# Changing a nanobody against ThiS

The target is the thiamine biosynthesis protein ThiS from Chloroflexota: MIRLVVNGKDIEMNEGTSVNDLIESYNLDTKFIAVGYNGDVIKKEDYQSTLLQDSDFVELVKPVGGG

The starting nanobody is: QVQLVESGGGLVQAGDSLRLSCAASGRTDGLDRYAWFRQAPGKEREFVAAINWYTGATYYADSVRGRFTISKDNAKNTVNLRMNSLKSEDTAIYYCAARALLRDDNGNEYGFNFYWGQGTQVTVSS

The two are predicted to dock like this:
């Protein structure tokens, strides 16, 4: 288990979880969000290859009106 | 335009305390979250602590929880990191970062930017 901060909340997840997996766990569409990973804005092409680590700091922002 | 300037780094002994400061200037009205990150030689930059500027809520990496305290000073527009019980593994360049949340004309969030300081060196000798 790893523990990280997502949108200002402590979250626990399994080791080996990607940013892409995190986005899906929030029922978000990867096409229409902005992702900050430890202070870097990352692109959709990096979501699957970016593996979450213990104590990571992640920001997820979706446009208003999206679902 | 946002500028972040860190200060307070130095050489200390294991077990010592040190206080870092981050002064923000320029168009700071959109900055809602400040954070400290650190990068040791040959390692990836890692999260240390964050504070929400408006609510005061704080967040810490497990490796520093209980030893480090992040705080803010509204009057000085600064964010501070009090580091107690320093260890050699805390040796790193410490960076201040700030998030500007991007909002449209209706106030809806659509993205964000990060701003970074130049860093301040902390060296902990045993």
């Amino acid at each position: 288990m790893i523990r990280l901060v997502v949108n200002g909340k402590d979250i626990e997840m399994n080791e080996g979880t990607s940013v892409n997996d995190l986005i899906e766990s929030y029922n978000l569409d990867t096409k229409f969000i902005a992702v900050g990973y430890n202070g870097d804005v990352i692109k959709k092409e990096d979501y699957q290859s970016t593996l979450l680590q213990d104590s990571d700091f992640v920001e997820l922002v979706k446009p208003v009106g999206g679902g | 335009q946002v500028q972040l300037v860190e200060s307070g780094g130095g050489l200390v002994q294991a077990g010592d305390s040190l206080r870092l400061s981050c002064a923000a200037s320029g168009r700071t009205d959109g900055l809602d979250r400040y954070a400290w990150f650190r990068q040791a030689p040959g390692k990836e930059r890692e999260f240390v602590a964050a504070i929400n500027w408006y609510t005061g809520a704080t967040y810490y990496a497990d490796s520093v929880r209980g030893r480090f305290t992040i705080s803010k000073d509204n009057a000085k527009n600064t964010v501070n990191l009090r580091m107690n019980s320093l260890k050699s593994e805390d040796t790193a360049i410490y960076y201040c970062a700030a998030r500007a949340l991007l909002r449209d004309d209706n106030g809806n969030e659509y993205g964000f930017n990060f701003y970074w300081g130049q860093g301040t060196q902390v060296t902990v000798s045993s």

The site spans several strands and loops of ThiS. It offers nonpolar side chains (Val5, Ala34, Val41, Phe57, Val61), glycines (Gly8, Gly36, Gly39) and acidic groups (Asp10, Asp40, Glu59). The nanobody meets it with its framework and three binding loops, CDR1 to CDR3.

Numbering runs sequentially along each chain, without an antibody scheme, and all changes are in the binder. Every structure and binding effect here is predicted, and none is measured.

## 1. R99Q and Y110R

Problem: What happens when CDR3 takes R99Q and Y110R?

Solution: Predicted binding is weaker, so the starting design stays. Binder Arg99 forms a salt bridge with target Glu59 that neutral glutamine cannot reproduce, while binder Tyr110 has no consistent contact. Losing the bridge may matter, but the changes are not separated and the new design cannot be placed reliably.

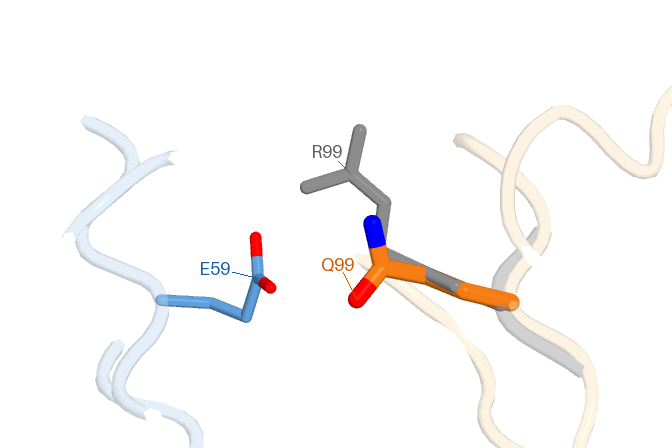
R99Q is overlaid on the earlier pose, with the old side chain gray, the new one orange and target Glu59 blue. The close-ups each come from a single predicted structure, whose polar contacts are dashed; the description keeps to bonds found in a majority of the models.

## 2. R33A and F112P

Problem: How does the starting design respond to R33A and F112P?

Solution: The pair is computed to be unfavorable and is dropped. In CDR1, Arg33 touches target Phe57 and pairs with Glu59. In CDR3, Phe112 covers target Ala34, Val35, Gly36, Val41, Glu59 and Val61. No dependable pose emerges, plausibly because both replacements remove so much contact surface.

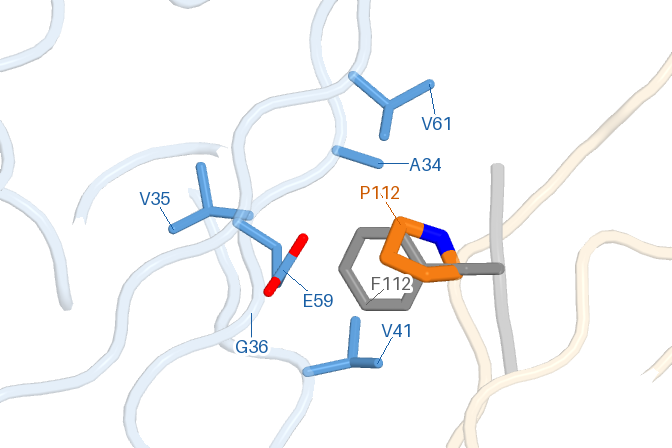
F112P is overlaid on the earlier pose near target Ala34, Val41 and Val61.

## 3. A50I and F112Y

Problem: What follows from enlarging two side chains with A50I and F112Y?

Solution: This design is expected to be a weaker binder and is set aside. Its placement is uncertain. Isoleucine may crowd target Phe57, where CDR2's Ala50 rests, or the tyrosine hydroxyl may suit the largely nonpolar patch under binder Phe112 poorly.

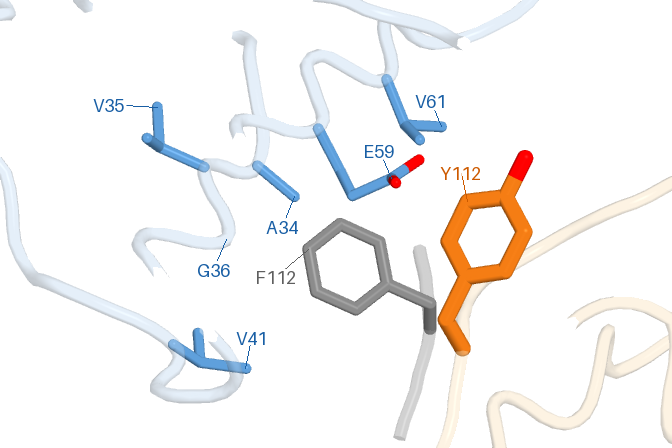
F112Y is overlaid on the earlier pose near target Ala34, Glu59 and Val61.

## 4. Y59N

Problem: What does Y59N do in CDR2?

Solution: Predicted binding is stronger, making this the best design so far. Asparagine keeps tyrosine's contacts with target Val5 and Gly8 and adds hydrogen bonds to Asp10 and the Gly8 backbone. These probably outweigh a lost contact between binder Phe114 and target Val41.

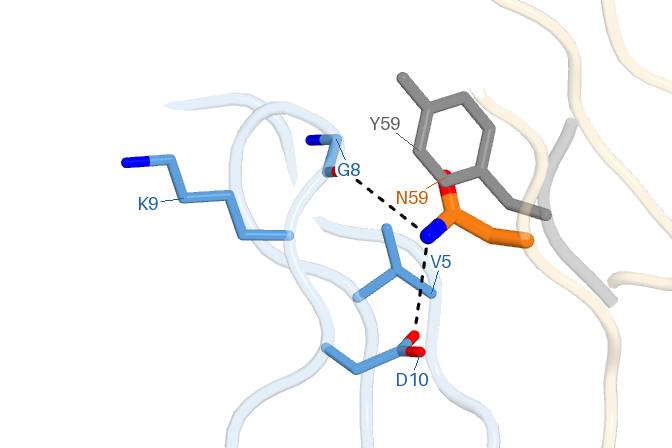
Y59N is shown with target Val5, Gly8, Lys9 and Asp10.

## 5. E109Q and Y110F

Problem: With Asn59 carried forward, how do E109Q and Y110F fare in CDR3?

Solution: Predicted binding is essentially unchanged, and neither is kept. Gln109 retains the backbone hydrogen bond to target Val64, packs against it and bonds to the Lys62 backbone. Binder Asn108 trades target Val64 for Gly65 and Gly66, while either ring at 110 only grazes the target. Extra hydrogen bonds need not bring a net gain.

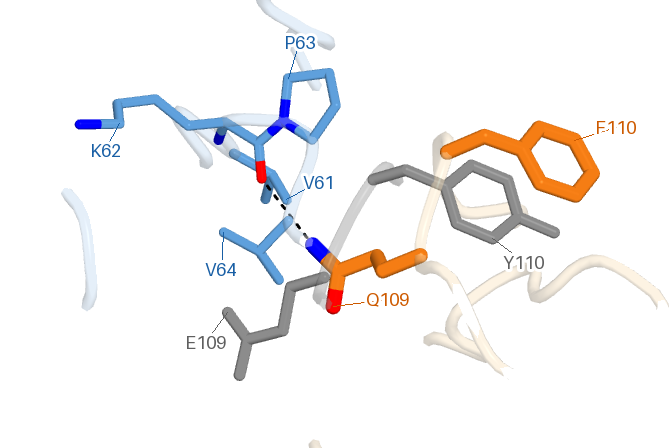
E109Q and Y110F are shown beside target Val61 through Val64.

## 6. N59G and F114W

Problem: What is the effect of N59G with F114W?

Solution: Predicted binding is much weaker, and both are discarded. Glycine cannot make Asn59's side-chain hydrogen bonds to target Gly8 and Asp10, and tryptophan may be too bulky where CDR3's Phe114 meets target Gly39. Without a reliable pose, either explanation remains possible.

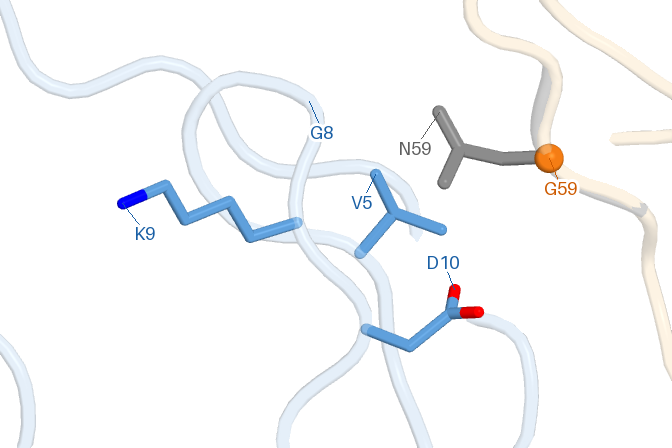
N59G is overlaid on the earlier pose near target Val5, Gly8 and Asp10.

## 7. R99L and E109P

Problem: What if R99L and E109P remove two charges from CDR3?

Solution: The pair is computed to be favorable and is carried forward. Leu99 still touches target Glu59 without the salt bridge. Pro109 loses the backbone hydrogen bond to target Val64 and only brushes that stretch. Binder Phe114 gains target Phe57, while binder Arg33 loses packing but keeps its salt bridge. These contacts do not readily explain the gain, though proline may help by stiffening the loop.

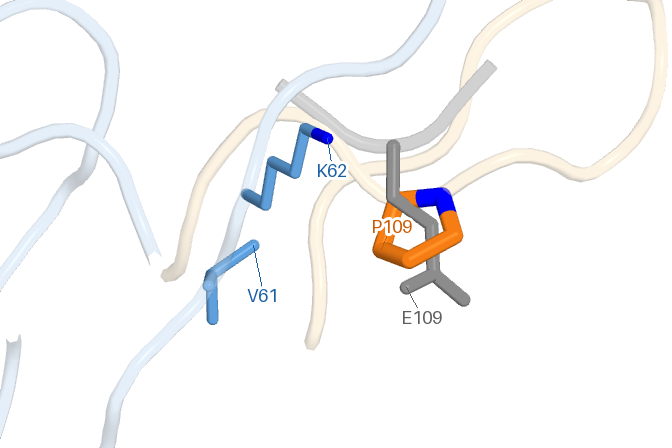
E109P is shown with target Val61 and Lys62.

## 8. F112I

Problem: How does trading a ring for a branched chain, F112I, turn out?

Solution: The result is expected to be a stronger binder and becomes the best design so far. Ile112 keeps target Ala34, Val35, Glu59 and Val61 but releases Gly36 and Val41. Binder Pro109 now rests on target Val61, and binder Phe114 on target Gly36, suggesting that the smaller side chain lets its neighbors settle closer.

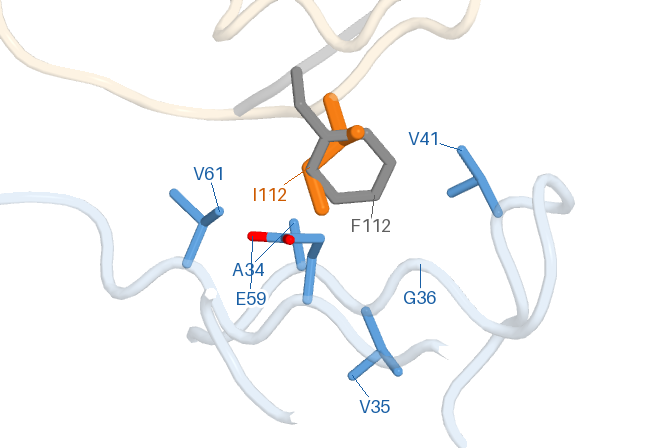
F112I is shown with target Ala34, Val35, Gly36, Val41, Glu59 and Val61.

## 9. R103Y

Problem: What does R103Y do in CDR3?

Solution: Predicted binding stays about the same, and the change is not kept. Neither side chain makes lasting contact with the target, which probably explains the indifference.

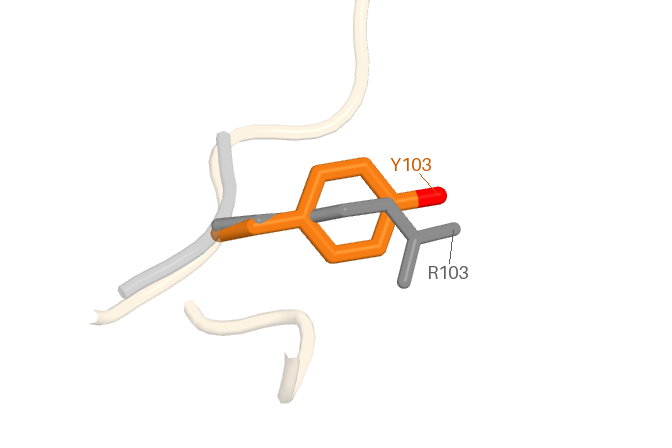
R103Y is shown with no target residue near enough to draw.

## 10. N108W and F114I

Problem: How do N108W and F114I affect CDR3?

Solution: They are computed to be strongly unfavorable and are dropped. Beforehand, Asn108 touches target Val64, and Phe114 lies across target Gly36, Gly39 and Val41. The new pose is uncertain. Isoleucine may cover the glycines less well than a flat ring, or tryptophan may not fit.

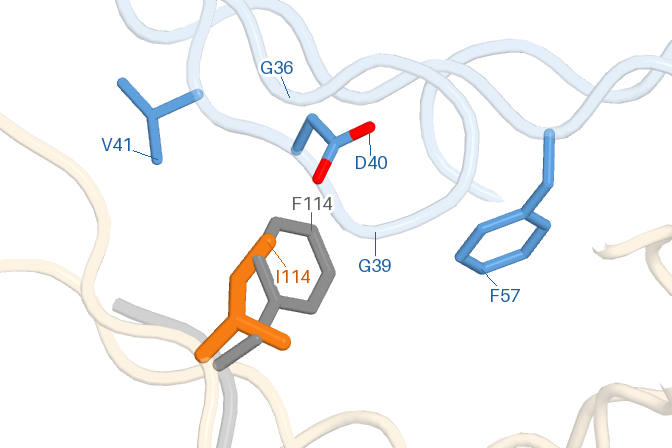
F114I is shown with target Gly36, Gly39, Asp40, Val41 and Phe57.

## 11. R33A

Problem: What happens with R33A alone?

Solution: Predicted binding is weaker, so Arg33 stays. Its salt bridge to target Glu59 disappears, and the binder adopts another pose with Ala33 against target Asp40. The bridge may help hold the original orientation.

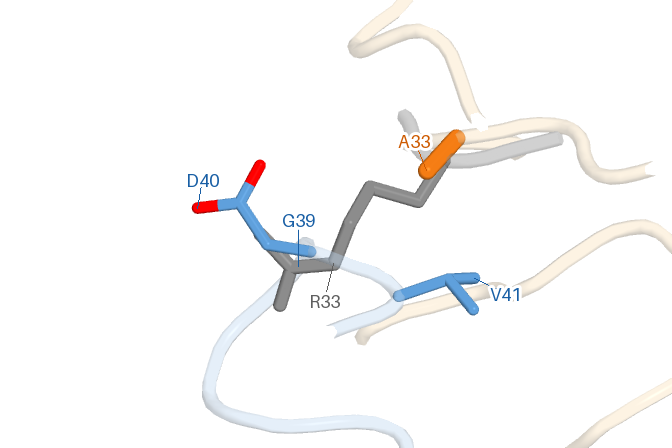
R33A is shown near target Gly39, Asp40 and Val41, with the old binder overlaid on the new pose.

## 12. R33S and L99A

Problem: What about R33S together with L99A?

Solution: Predicted binding is about level, and the best design so far stands. The pose shifts, with Ser33 hydrogen bonding to target Glu59 and Ala99 leaving that residue to skim target Asn7, Leu60 and Val61. Serine may supply a polar partner that alanine cannot, although L99A could also contribute.

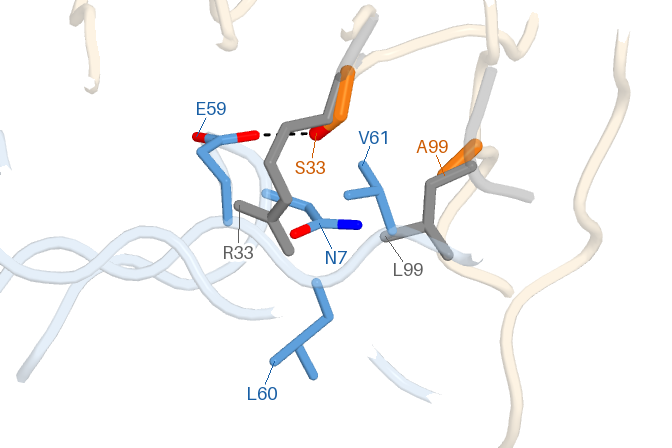
R33S and L99A are shown near target Asn7, Glu59 and Val61, with the old binder overlaid on the new pose.

## 13. L101F and G111Y

Problem: What comes of adding rings to CDR3 with L101F and G111Y?

Solution: This design is expected to be a much weaker binder and is discarded. Leu101 and Gly111 only graze target Val61 and Ala34, respectively, whereas Phe101 packs against Val61 and Tyr111 against Val41. The added contacts do not explain the loss; perhaps the loop needs glycine's backbone freedom.

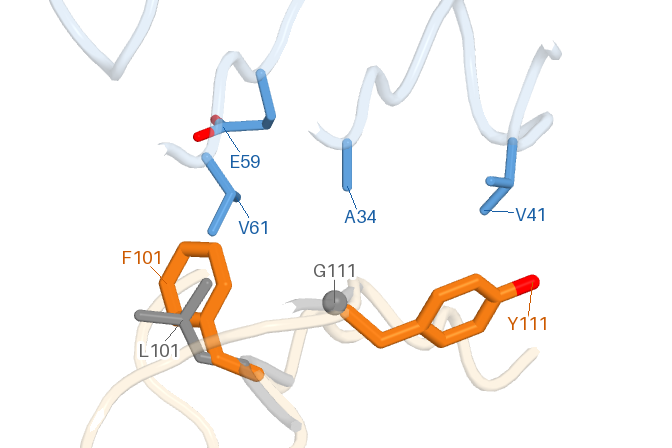
G111Y and L101F are shown with target Ala34, Val41, Glu59 and Val61.

## 14. L99Y

Problem: How does L99Y fare?

Solution: Predicted binding is far weaker, so Leu99 remains. Tyrosine keeps contact with target Glu59, hydrogen bonds to it and reaches Phe57, but binder Ile112 loses target Ala34 and Val35. The rigid ring may push CDR3 away from more valuable packing.

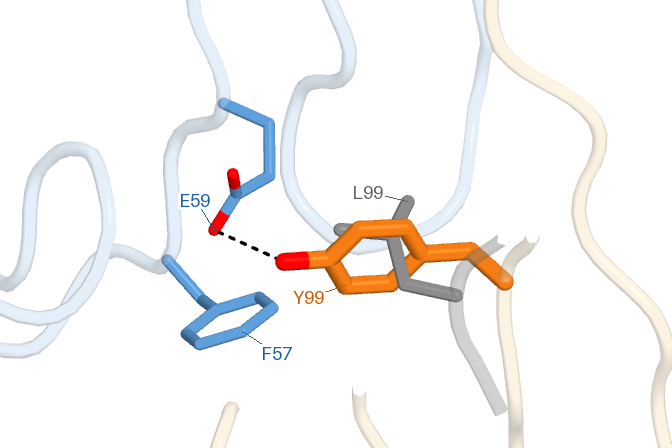
L99Y is shown with target Phe57 and Glu59.

## 15. R33N and F114Q

Problem: What do two amides, R33N and F114Q, bring?

Solution: The combination is computed to be highly unfavorable and is not kept. It yields no trustworthy pose. Losing the salt bridge to target Glu59, the ring over target Gly36, Gly39 and Val41, or both could be responsible.

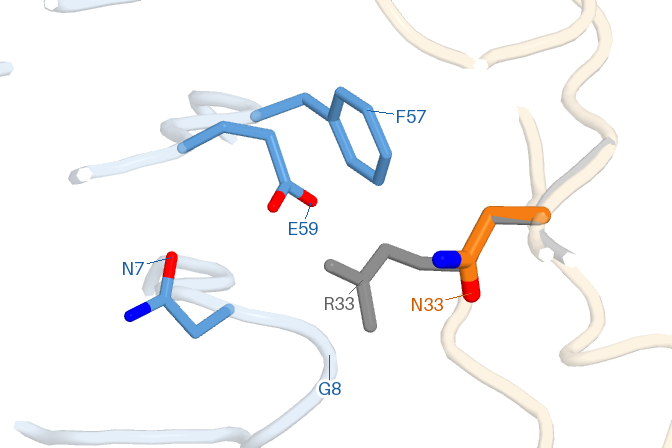
R33N is overlaid on the earlier pose near target Asn7, Phe57 and Glu59.

## 16. A35P and F114Y

Problem: What results from A35P in CDR1 with F114Y in CDR3?

Solution: Predicted binding is stronger, and both are kept. Pro35 reaches target Phe57, whereas Ala35 has no steady partner. Tyr114 preserves the ring's contacts with target Gly36, Gly39 and Val41, and binder Phe37 gains contact with Gly39. Fuller packing is a plausible cause, but neither change can be credited alone.

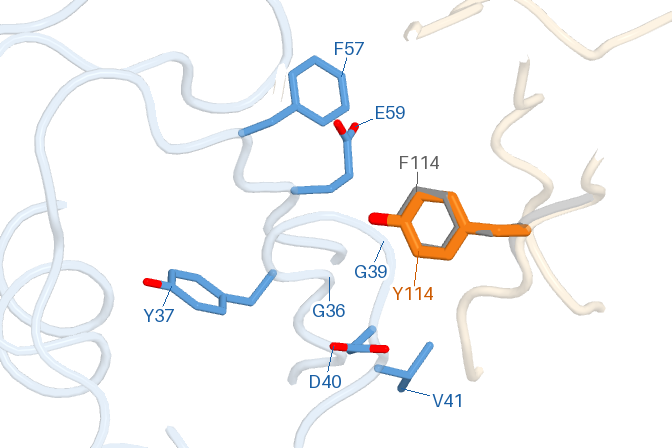
F114Y is shown with target Gly36, Gly39, Val41 and Phe57.

## What ThiS wants from a binder

The best design overall carries A35P, Y59N, R99L, E109P, F112I and F114Y: QVQLVESGGGLVQAGDSLRLSCAASGRTDGLDRYPWFRQAPGKEREFVAAINWYTGATNYADSVRGRFTISKDNAKNTVNLRMNSLKSEDTAIYYCAALALLRDDNGNPYGINYYWGQGTQVTVSS

Its interface is modelled with confidence, and its predicted binding is far stronger than the starting design's.

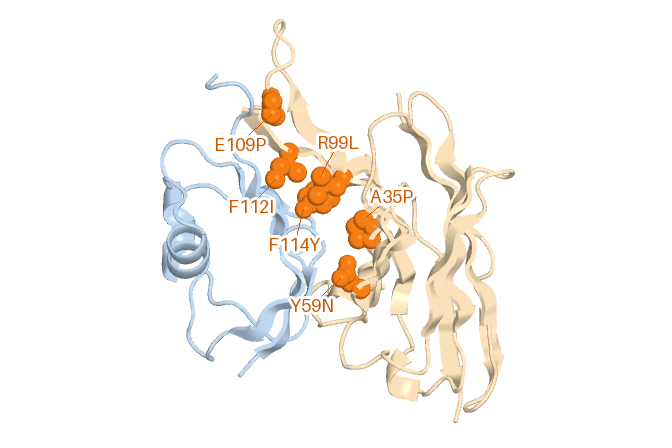
The final complex shows the target in pale blue and the binder in pale orange, with changed side chains as orange spheres.

The predictions favor compact nonpolar side chains in CDR3: isoleucine at 112 against target Ala34, Val35 and Val61, and leucine at 99 together with proline at 109. They also appear to favor phenylalanine or tyrosine at 114 over target Gly36 and Gly39, although that position is never changed alone. Binder Pro35, Phe37, Phe47 and Ala50 surround target Phe57.

The favored polar contacts come from asparagine at 59, bonding to target Gly8 and Asp10, and from a partner for target Glu59 at 33, which is arginine in this pose. Framework Arg45 also pairs with target Asp40, though its contribution is untested.

The predictions argue against alanine at 33, tyrosine at 99, and paired rings at 101 and 111. On this surface, a larger side chain can add contacts and still weaken predicted binding.